Biochemist: A histidine in a loop of the target, the small CPxCG-related zinc finger protein, meets both the framework and CDR2 of this nanobody. Both chains are numbered sequentially, without an antibody scheme.

The target sequence is: MPQIFDFYCSNPDCGFEMPSGWGYYMYAVADDGERVHCPHPGEMRRAREVIGEDASQKEIDRRTGFNTQCFCIHCATQVDLDLDRDEKACPECQSNAVKTIDELVDEQCPVCEDETVVAEDTGAIA

The starting binder is: EVQLVESGGGLVQAGGSLRLSCAASGFSISGYYMYWYRQAPGKQRVVVASIDKDGGGLYSNSVKGRFTISRDNAKNTVYLQMNSLKPEDTAVYYCARITFIGGERIVHWGQGTQVTVSS

Backbone model:
Amino acid sequence: MPQIFDFYCSNPDCGFEMPSGWGYYMYAVADDGERVHCPHPGEMRRAREVIGEDASQKEIDRRTGFNTQCFCIHCATQVDLDLDRDEKACPECQSNAVKTIDELVDEQCPVCEDETVVAEDTGAIA
Amino acid sequence: EVQLVESGGGLVQAGGSLRLSCAASGFSISGYYMYWYRQAPGKQRVVVASIDKDGGGLYSNSVKGRFTISRDNAKNTVYLQMNSLKPEDTAVYYCARITFIGGERIVHWGQGTQVTVSS
């Protein structure tokens, strides 16, 4: 049961943040090829709604994956990448200057450069 | 009021050079990353260059080695030096500031300056 974190720049004037959670989520590939978010808890229920209630485990394994939540420094855009399947590059601008949430935490803010990105435990469990 | 005013566009032959300027007012650029975007006819507006507070530039692959972004904080101005211009560089070029409010990405655009590169 993952802890829920807030991810944000410690500079109160900056406003940069990444989505709360734990830095990744499960997806299922719909029949049209779209990656559909499968939120926790209930990832498998959502995956079966997308793929088919009676889908085999082989079908589920083929059509599911995990997106890591990333930030492209070049165009200042949040982007999601399956690092097991996708090139680590921004789908919007094709830059390789892409950072995961793990790479951002405790490092210089990619927007203001004045303060660091912090991970704050919200006290909530998903 | 945040305002960005681009200038320096025009018609140029392939292989030529242009220097774009972006004069900012209503804020100091010294505290911000600054960006150049372009929009070719019938295409989406896309980033071509960005510059950090220390003058470090990042470039899209299509312009890397040919374009140079720079800043003059004393003049509150950002520049784009465009060398070895190609017909595919034809676009309206926009200066931008990108900020965040509560995690929401907010873009302040200039009015744009047309660059046309002829064969």
């Amino acid at each position: 049961m993952p802890q829920i974190f807030d991810f944000y720049c410690s500079n109160p004037d900056c406003g940069f943040e990444m989505p709360s959670g734990w830095g990744y989520y499960m997806y299922a590939v719909a029949d049209d090829g779209e990656r559909v978010h499968c939120p926790h808890p209930g990832e498998m229920r959502r995956a079966r709604e997308v793929i088919g209630e009676d889908a085999s485990q082989k079908e589920i394994d083929r059509r599911t994956g995990f997106n890591t939540q990333c930030f492209c420094i070049h165009c200042a855009t949040q982007v999601d990448l399956d690092l097991d399947r996708d090139e680590k590059a921004c789908p919007e601008c094709q830059s390789n200057a892409v950072k995961t949430i793990d790479e951002l935490v405790d490092e210089q803010c990619p927007v203001c450069e004045d303060e660091t990105v912090v991970a704050e435990d919200t006290g909530a469990i998903a | 009021e945040v305002q960005l005013v681009e200038s320096g566009g025009g018609l140029v032959q392939a292989g030529g050079s242009l220097r774009l300027s972006c004069a900012a007012s209503g804020f100091s650029i010294s505290g911000y990353y600054m960006y150049w975007y372009r929009q070719a006819p019938g295409k989406q507006r896309v980033v071509v260059a960005s510059i950090d507070k220390d003058g470090g530039g990042l470039y899209s692959n299509s312009v890397k080695g040919r374009f140079t972004i720079s800043r003059d904080n004393a003049k509150n101005t950002v520049y784009l030096q465009m060398n070895s211009l190609k017909p595919e560089d034809t676009a309206v070029y926009y200066c931008a500031r990108i900020t965040f409010i509560g995690g929401e990405r907010i873009v302040h655009w200039g009015q744009g300056t047309q660059v046309t590169v002829s064969s």

What happens with aspartate in place of the binder's Ile101?

Structural biologist: All the structures and outcomes here are computed, with no affinity measurements behind them. Ile101, in CDR3, only grazes the target's Gly15. With aspartate the modelled interface improves, and this mutant becomes the parent sequence. Asp101 is just as peripheral, although the binder's Ser60 gains a hydrogen bond to that histidine, His74. The local contacts don't explain the gain.

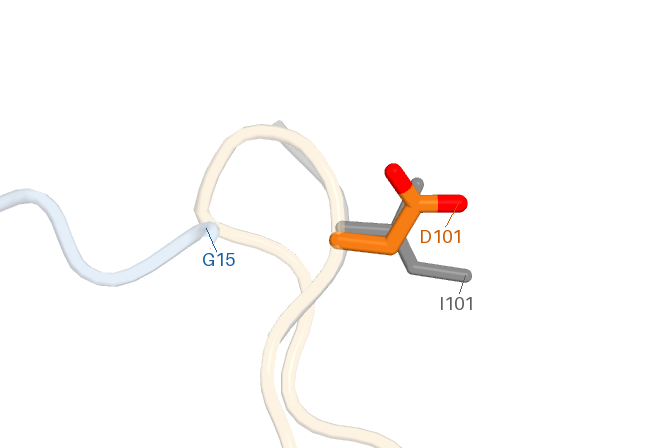
Aspartate in place of Ile101 beside target Gly15, with the old side chain gray, the new one orange and the target blue. The close-ups each come from a single predicted structure, whose polar contacts are dashed; the text counts only contacts that most of the models share.

Biochemist: And serine in place of Asp52?

Structural biologist: Asp52, in CDR2, lies against the target's Glu113, putting like charges together. Predicted binding is about the same, so the parent stays. Serine hardly reaches Glu113, and relief from repulsion may be offset by lost packing.

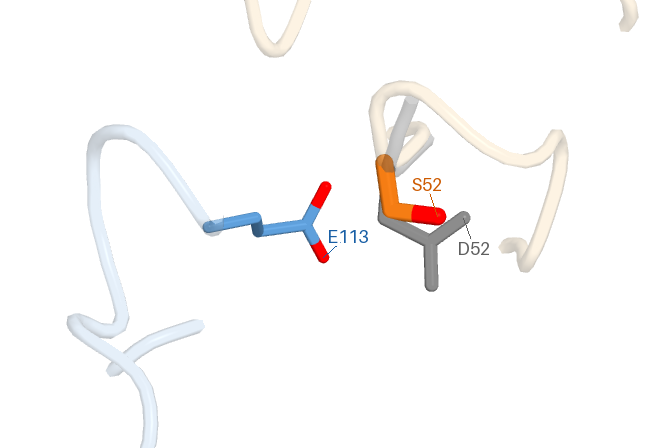
Serine in place of Asp52, with target Glu113.

Biochemist: What about histidine in place of Gly102?

Structural biologist: This CDR3 glycine brushes the target's Gly15 and Glu17. The mutant is a better predicted binder, and His102 is carried forward. Histidine makes the same faint contacts, while the binder's Leu58 loses its packing against target Ile73, so the structure offers no clear reason.

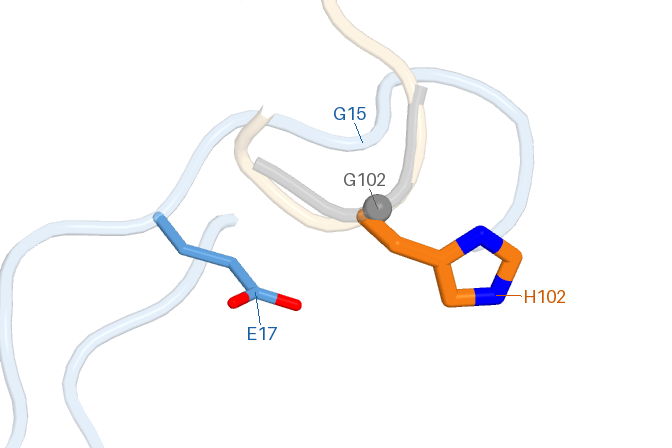
Histidine in place of Gly102, with target Gly15 and Glu17.

Biochemist: How does lysine do in place of Asp54?

Structural biologist: Asp54 is another CDR2 acid near the target's Glu113. The modelled interaction is essentially unchanged, and the parent keeps aspartate. Lysine only skims Glu113, perhaps too loosely for the opposite charge to matter.

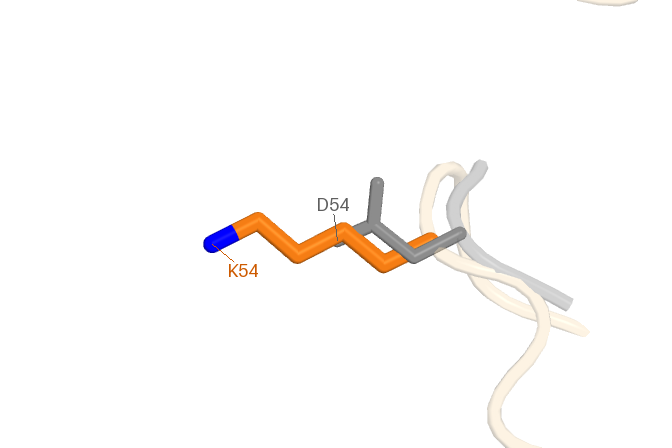
Lysine in place of Asp54, with no target residue near enough to draw.

Biochemist: And next door, threonine in place of Lys53?

Structural biologist: Lys53 hydrogen-bonds to the backbone of the target's Cys112, rests against Glu113 and forms a salt bridge with Asp114. The modelled interaction gets weaker, so lysine stays. Threonine touches Glu113 and hydrogen-bonds to it, but in this parent that apparently fails to make up for the lost links to Cys112 and Asp114.

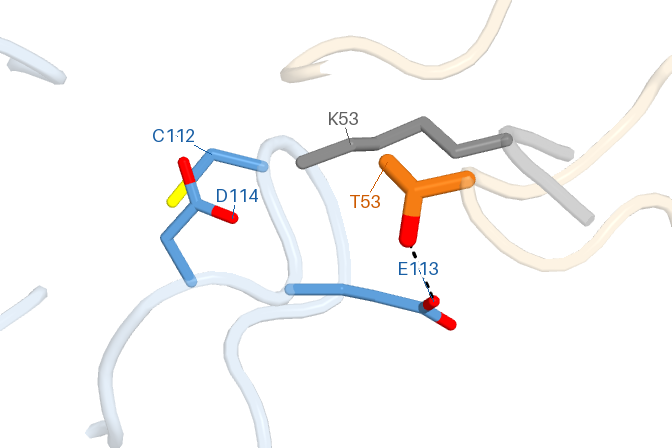
Threonine in place of Lys53, with target Cys112, Glu113 and Asp114.

Biochemist: What does proline do in place of Arg105?

Structural biologist: Arg105, in CDR3, hydrogen-bonds to the backbone of the target's Cys75 and Ala76. The modelled interface deteriorates sharply, and the change is dropped. The mutant has no reliable predicted placement on the target. Proline cannot donate those bonds and also restricts the backbone, either of which could be responsible.

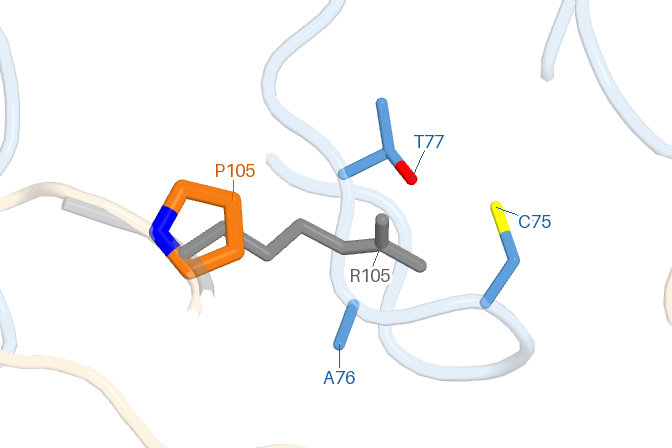
Proline in place of Arg105, overlaid on the parent's pose, with target Cys75, Ala76 and Thr77.

Biochemist: Suppose there is tyrosine in place of Phe100, together with methionine in place of Arg105?

Structural biologist: Phe100, also in CDR3, nestles among the target's Gly15, Phe16, Phe71, Ala76 and Val111, while Arg105 makes those backbone bonds. This is a far poorer predicted binder, and the parent stands. No dependable arrangement emerges. A hydroxyl may sit badly in that largely nonpolar patch, and methionine lacks arginine's donors, but the two effects can't be separated.

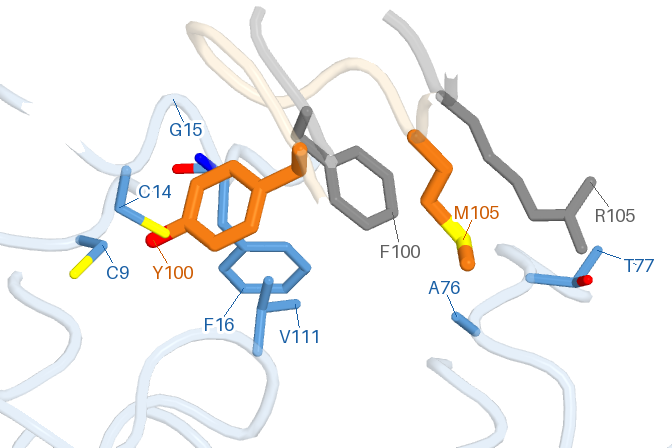
Tyrosine in place of Phe100 and methionine in place of Arg105, overlaid on the parent's pose, with target residues including Gly15, Phe16, Ala76 and Val111.

Biochemist: And tryptophan in place of Phe100, with aspartate in place of Gly103?

Structural biologist: Phe100 fills that patch, and Gly103, in the same loop, makes a backbone-to-backbone hydrogen bond with the target's Gly15. The modelled interaction gets much weaker, so neither change is kept. The complex is too uncertain to read contacts from. The larger ring might crowd the patch, or aspartate might disturb the backbone pairing, but this mutant doesn't say which.

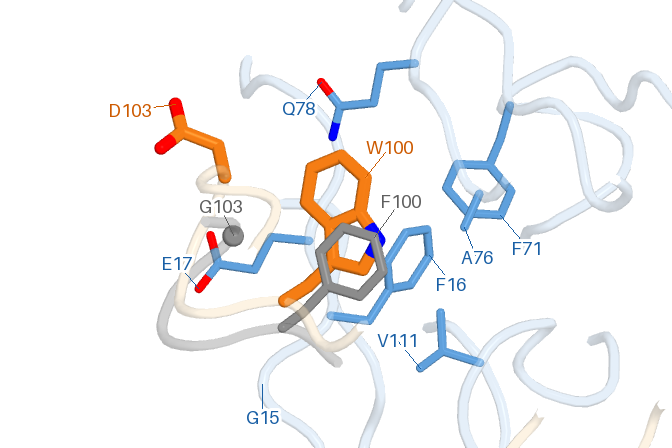
Tryptophan in place of Phe100 and aspartate in place of Gly103, with target residues including Gly15, Phe16, Glu17 and Phe71.

Biochemist: What about tyrosine in place of both Leu58 and Gly103?

Structural biologist: Leu58, in CDR2, leans on the target's His74, and Gly103 pairs with Gly15. The modelled interface deteriorates greatly, leaving the parent as it is. The binder's position is left unresolved. A bulky side chain at 103 could obstruct the close approach of the backbones, though Tyr58 may contribute too.

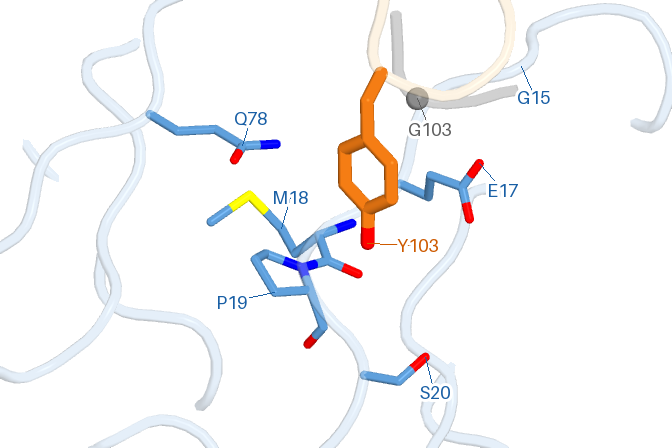
Tyrosine in place of Gly103, with target residues including Gly15, Glu17, Met18 and Gln78.

Biochemist: How does serine in place of Asp52 fare alongside alanine in place of Gly57?

Structural biologist: Asp52 still sits near the target's like-charged Glu113, while Gly57, also in CDR2, has no consistent target contact. The modelled interaction gets stronger, and both changes enter the parent sequence. Ser52 only grazes Glu113, Ala57 makes no steady contact, and the binder's Tyr33 gains packing against target Ile73. Alanine might steady the loop while serine removes repulsion. However, serine alone is neutral in an earlier parent and alanine never appears alone, so the credit belongs to the pair.

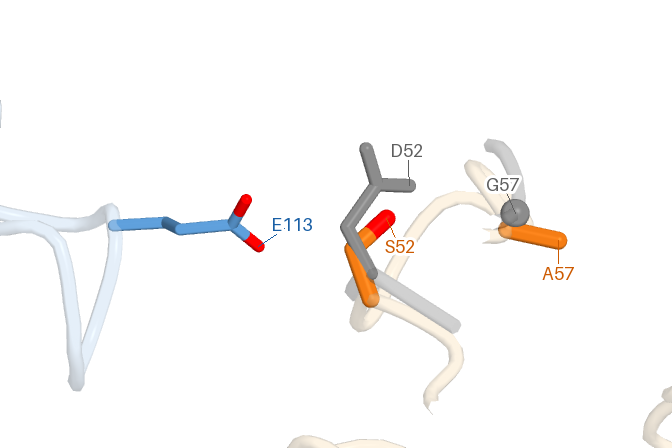
Serine in place of Asp52 and alanine in place of Gly57, with target Glu113.

Biochemist: In this parent, what comes of lysine in place of Asp54?

Structural biologist: Asp54 remains close to the negative charge of the target's Glu113. Predicted binding holds level, and the change is not adopted. Lysine now packs against Glu113 and forms hydrogen bonds with it, and the binder's Ser52 bonds to it too. The binder's Tyr33 trades target Ile73 for packing and a backbone hydrogen bond at Pro110. These added contacts bring no evident net benefit.

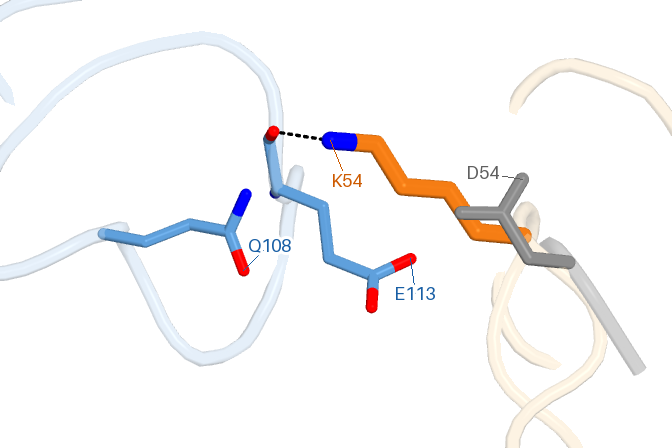
Lysine in place of Asp54, with target Gln108 and Glu113.

Biochemist: And lysine in place of Ser52?

Structural biologist: Ser52 has only a glancing contact with the target's Glu113. Lysine gives a poorer predicted binder, so serine stays. Lys52 scarcely reaches target Ile73 and Glu113, and forms no salt bridge. The binder's Tyr33 shifts from Ile73 to Pro110, and its Leu58 picks up Ile73. Since both aspartate and serine do better here, the long side chain may simply be awkward to accommodate.

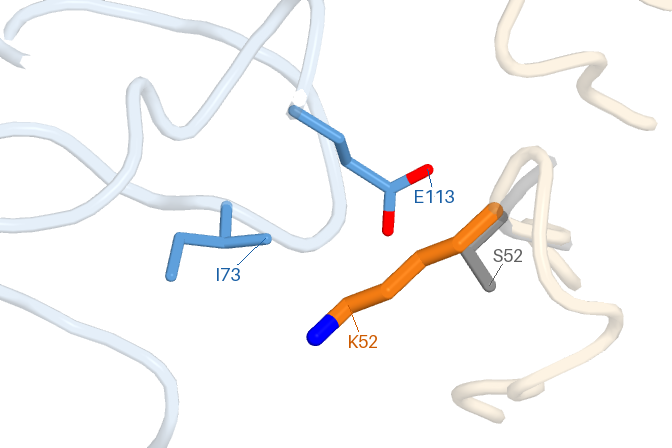
Lysine in place of Ser52, with target Ile73 and Glu113.

Biochemist: What about leucine in place of Phe100, by itself?

Structural biologist: The ring lies in the patch around the target's Phe16, Phe71 and Val111. With leucine, the modelled interaction gets far weaker, and phenylalanine is retained. There is no trustworthy bound structure. Leucine is hydrophobic too, so the patch probably needs the ring's size and flat shape.

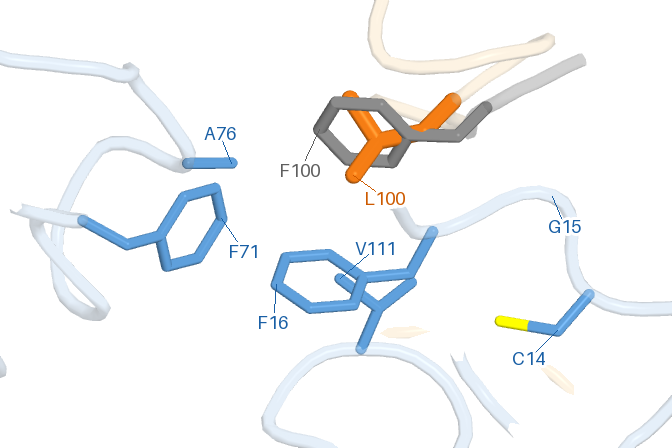
Leucine in place of Phe100, with target Cys14, Gly15, Phe16, Phe71, Ala76 and Val111.

Biochemist: How does the current parent respond to threonine in place of Lys53?

Structural biologist: Lys53 still engages the target's Cys112, Glu113 and Asp114. This time the modelled interface is about as good as before, though the parent keeps lysine. Threonine loses the Cys112 bond and the salt bridge, but retains packing and a backbone hydrogen bond with Glu113 and adds a side-chain bond to it. The cost of that exchange seems to depend on the surrounding sequence.

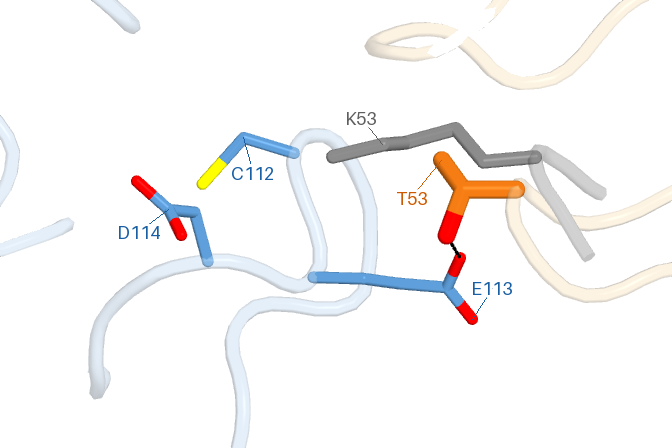
Threonine in place of Lys53, with target Cys112, Glu113 and Asp114.

Biochemist: And proline in place of Phe100?

Structural biologist: Phe100 spans the target's loop residues Gly15, Phe16 and Val111 and its strand residues Phe71 and Ala76. The mutant is a much poorer predicted binder and is set aside. It settles into no convincing position. Proline probably covers too little of the patch, and it may also bend CDR3.

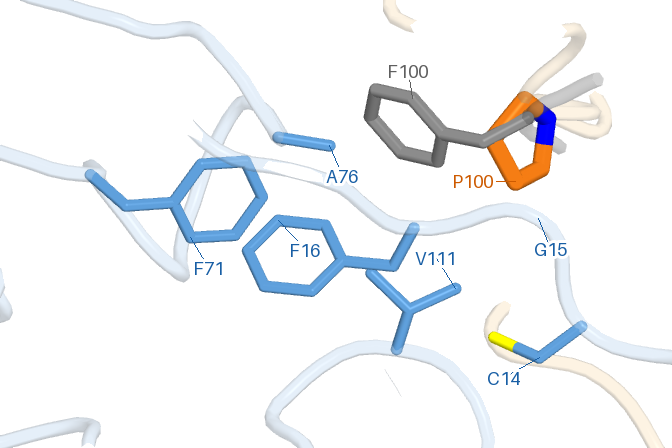
Proline in place of Phe100, overlaid on the parent's pose, with target residues including Phe16, Phe71, Ala76 and Val111.

Biochemist: What does phenylalanine do in place of Tyr33?

Structural biologist: Tyr33, in CDR1, lies against the target's Ile73, Val111 and Glu113, and hydrogen-bonds to Glu113. Predicted binding hardly moves, and tyrosine stays. Phenylalanine loses that bond and packs against Pro110, Val111 and Glu113. Meanwhile the binder's Ser52 bonds to Glu113 and its Leu58 reaches Ile73, which may compensate.

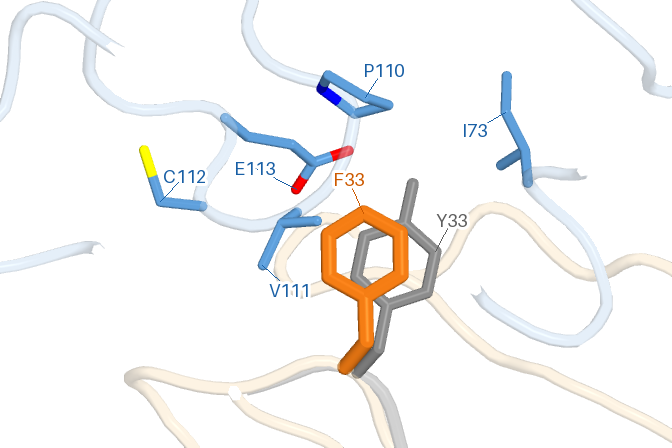
Phenylalanine in place of Tyr33, with target Ile73, Pro110, Val111, Cys112 and Glu113.

Biochemist: And aspartate in place of Gly103, on its own?

Structural biologist: Gly103 bonds through its backbone to the target's Gly15. The modelled interface deteriorates severely, so glycine remains. The prediction gives no credible docking. Both aspartate and tyrosine here appear only in much poorer mutants, suggesting a need for glycine's small size or backbone freedom, although only aspartate is seen in isolation.

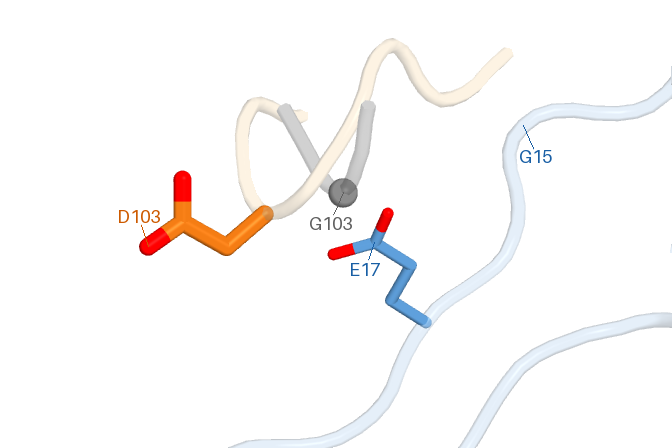
Aspartate in place of Gly103, overlaid on the parent's pose, with target Gly15 and Glu17.

Biochemist: Which design comes out best overall?

Structural biologist: The one carrying Ser52, Ala57, Asp101 and His102. It is a far better predicted binder than the start, with a confidently modelled interface.

Its sequence is: EVQLVESGGGLVQAGGSLRLSCAASGFSISGYYMYWYRQAPGKQRVVVASISKDGGALYSNSVKGRFTISRDNAKNTVYLQMNSLKPEDTAVYYCARITFDHGERIVHWGQGTQVTVSS

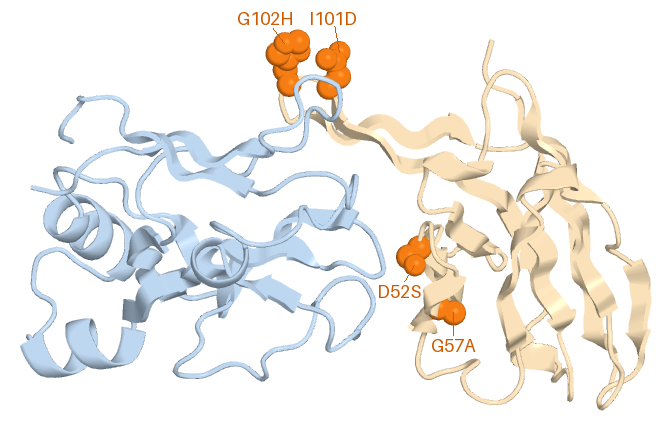
The whole final complex, with the target pale blue, the binder pale orange and the side chains that differ from the start as orange spheres.

Biochemist: So what does this target want from a binder?

Structural biologist: In CDR3, the predictions favor phenylalanine at 100 for the nonpolar patch, glycine at 103 for pairing with the target's Gly15, and arginine at 105 for the backbone of Cys75 and Ala76. Every mutant replacing any of them is far poorer. The binder's Val47, Ser50, Leu58 and Ser60 surround target His74, and its Ile98 meets Ala76, though none is varied alone.

Along the target's acidic loop, the predictions favor an aromatic ring at binder position 33 and lysine at 53, with threonine tolerated in one parent. They also favor serine at 52 paired with alanine at 57 and, at the edge of the interface, Asp101 and His102, for reasons the contacts leave unclear. They give no support to simply adding positive charge near Glu113, since lysine makes no difference at 54 and weakens predicted binding at 52.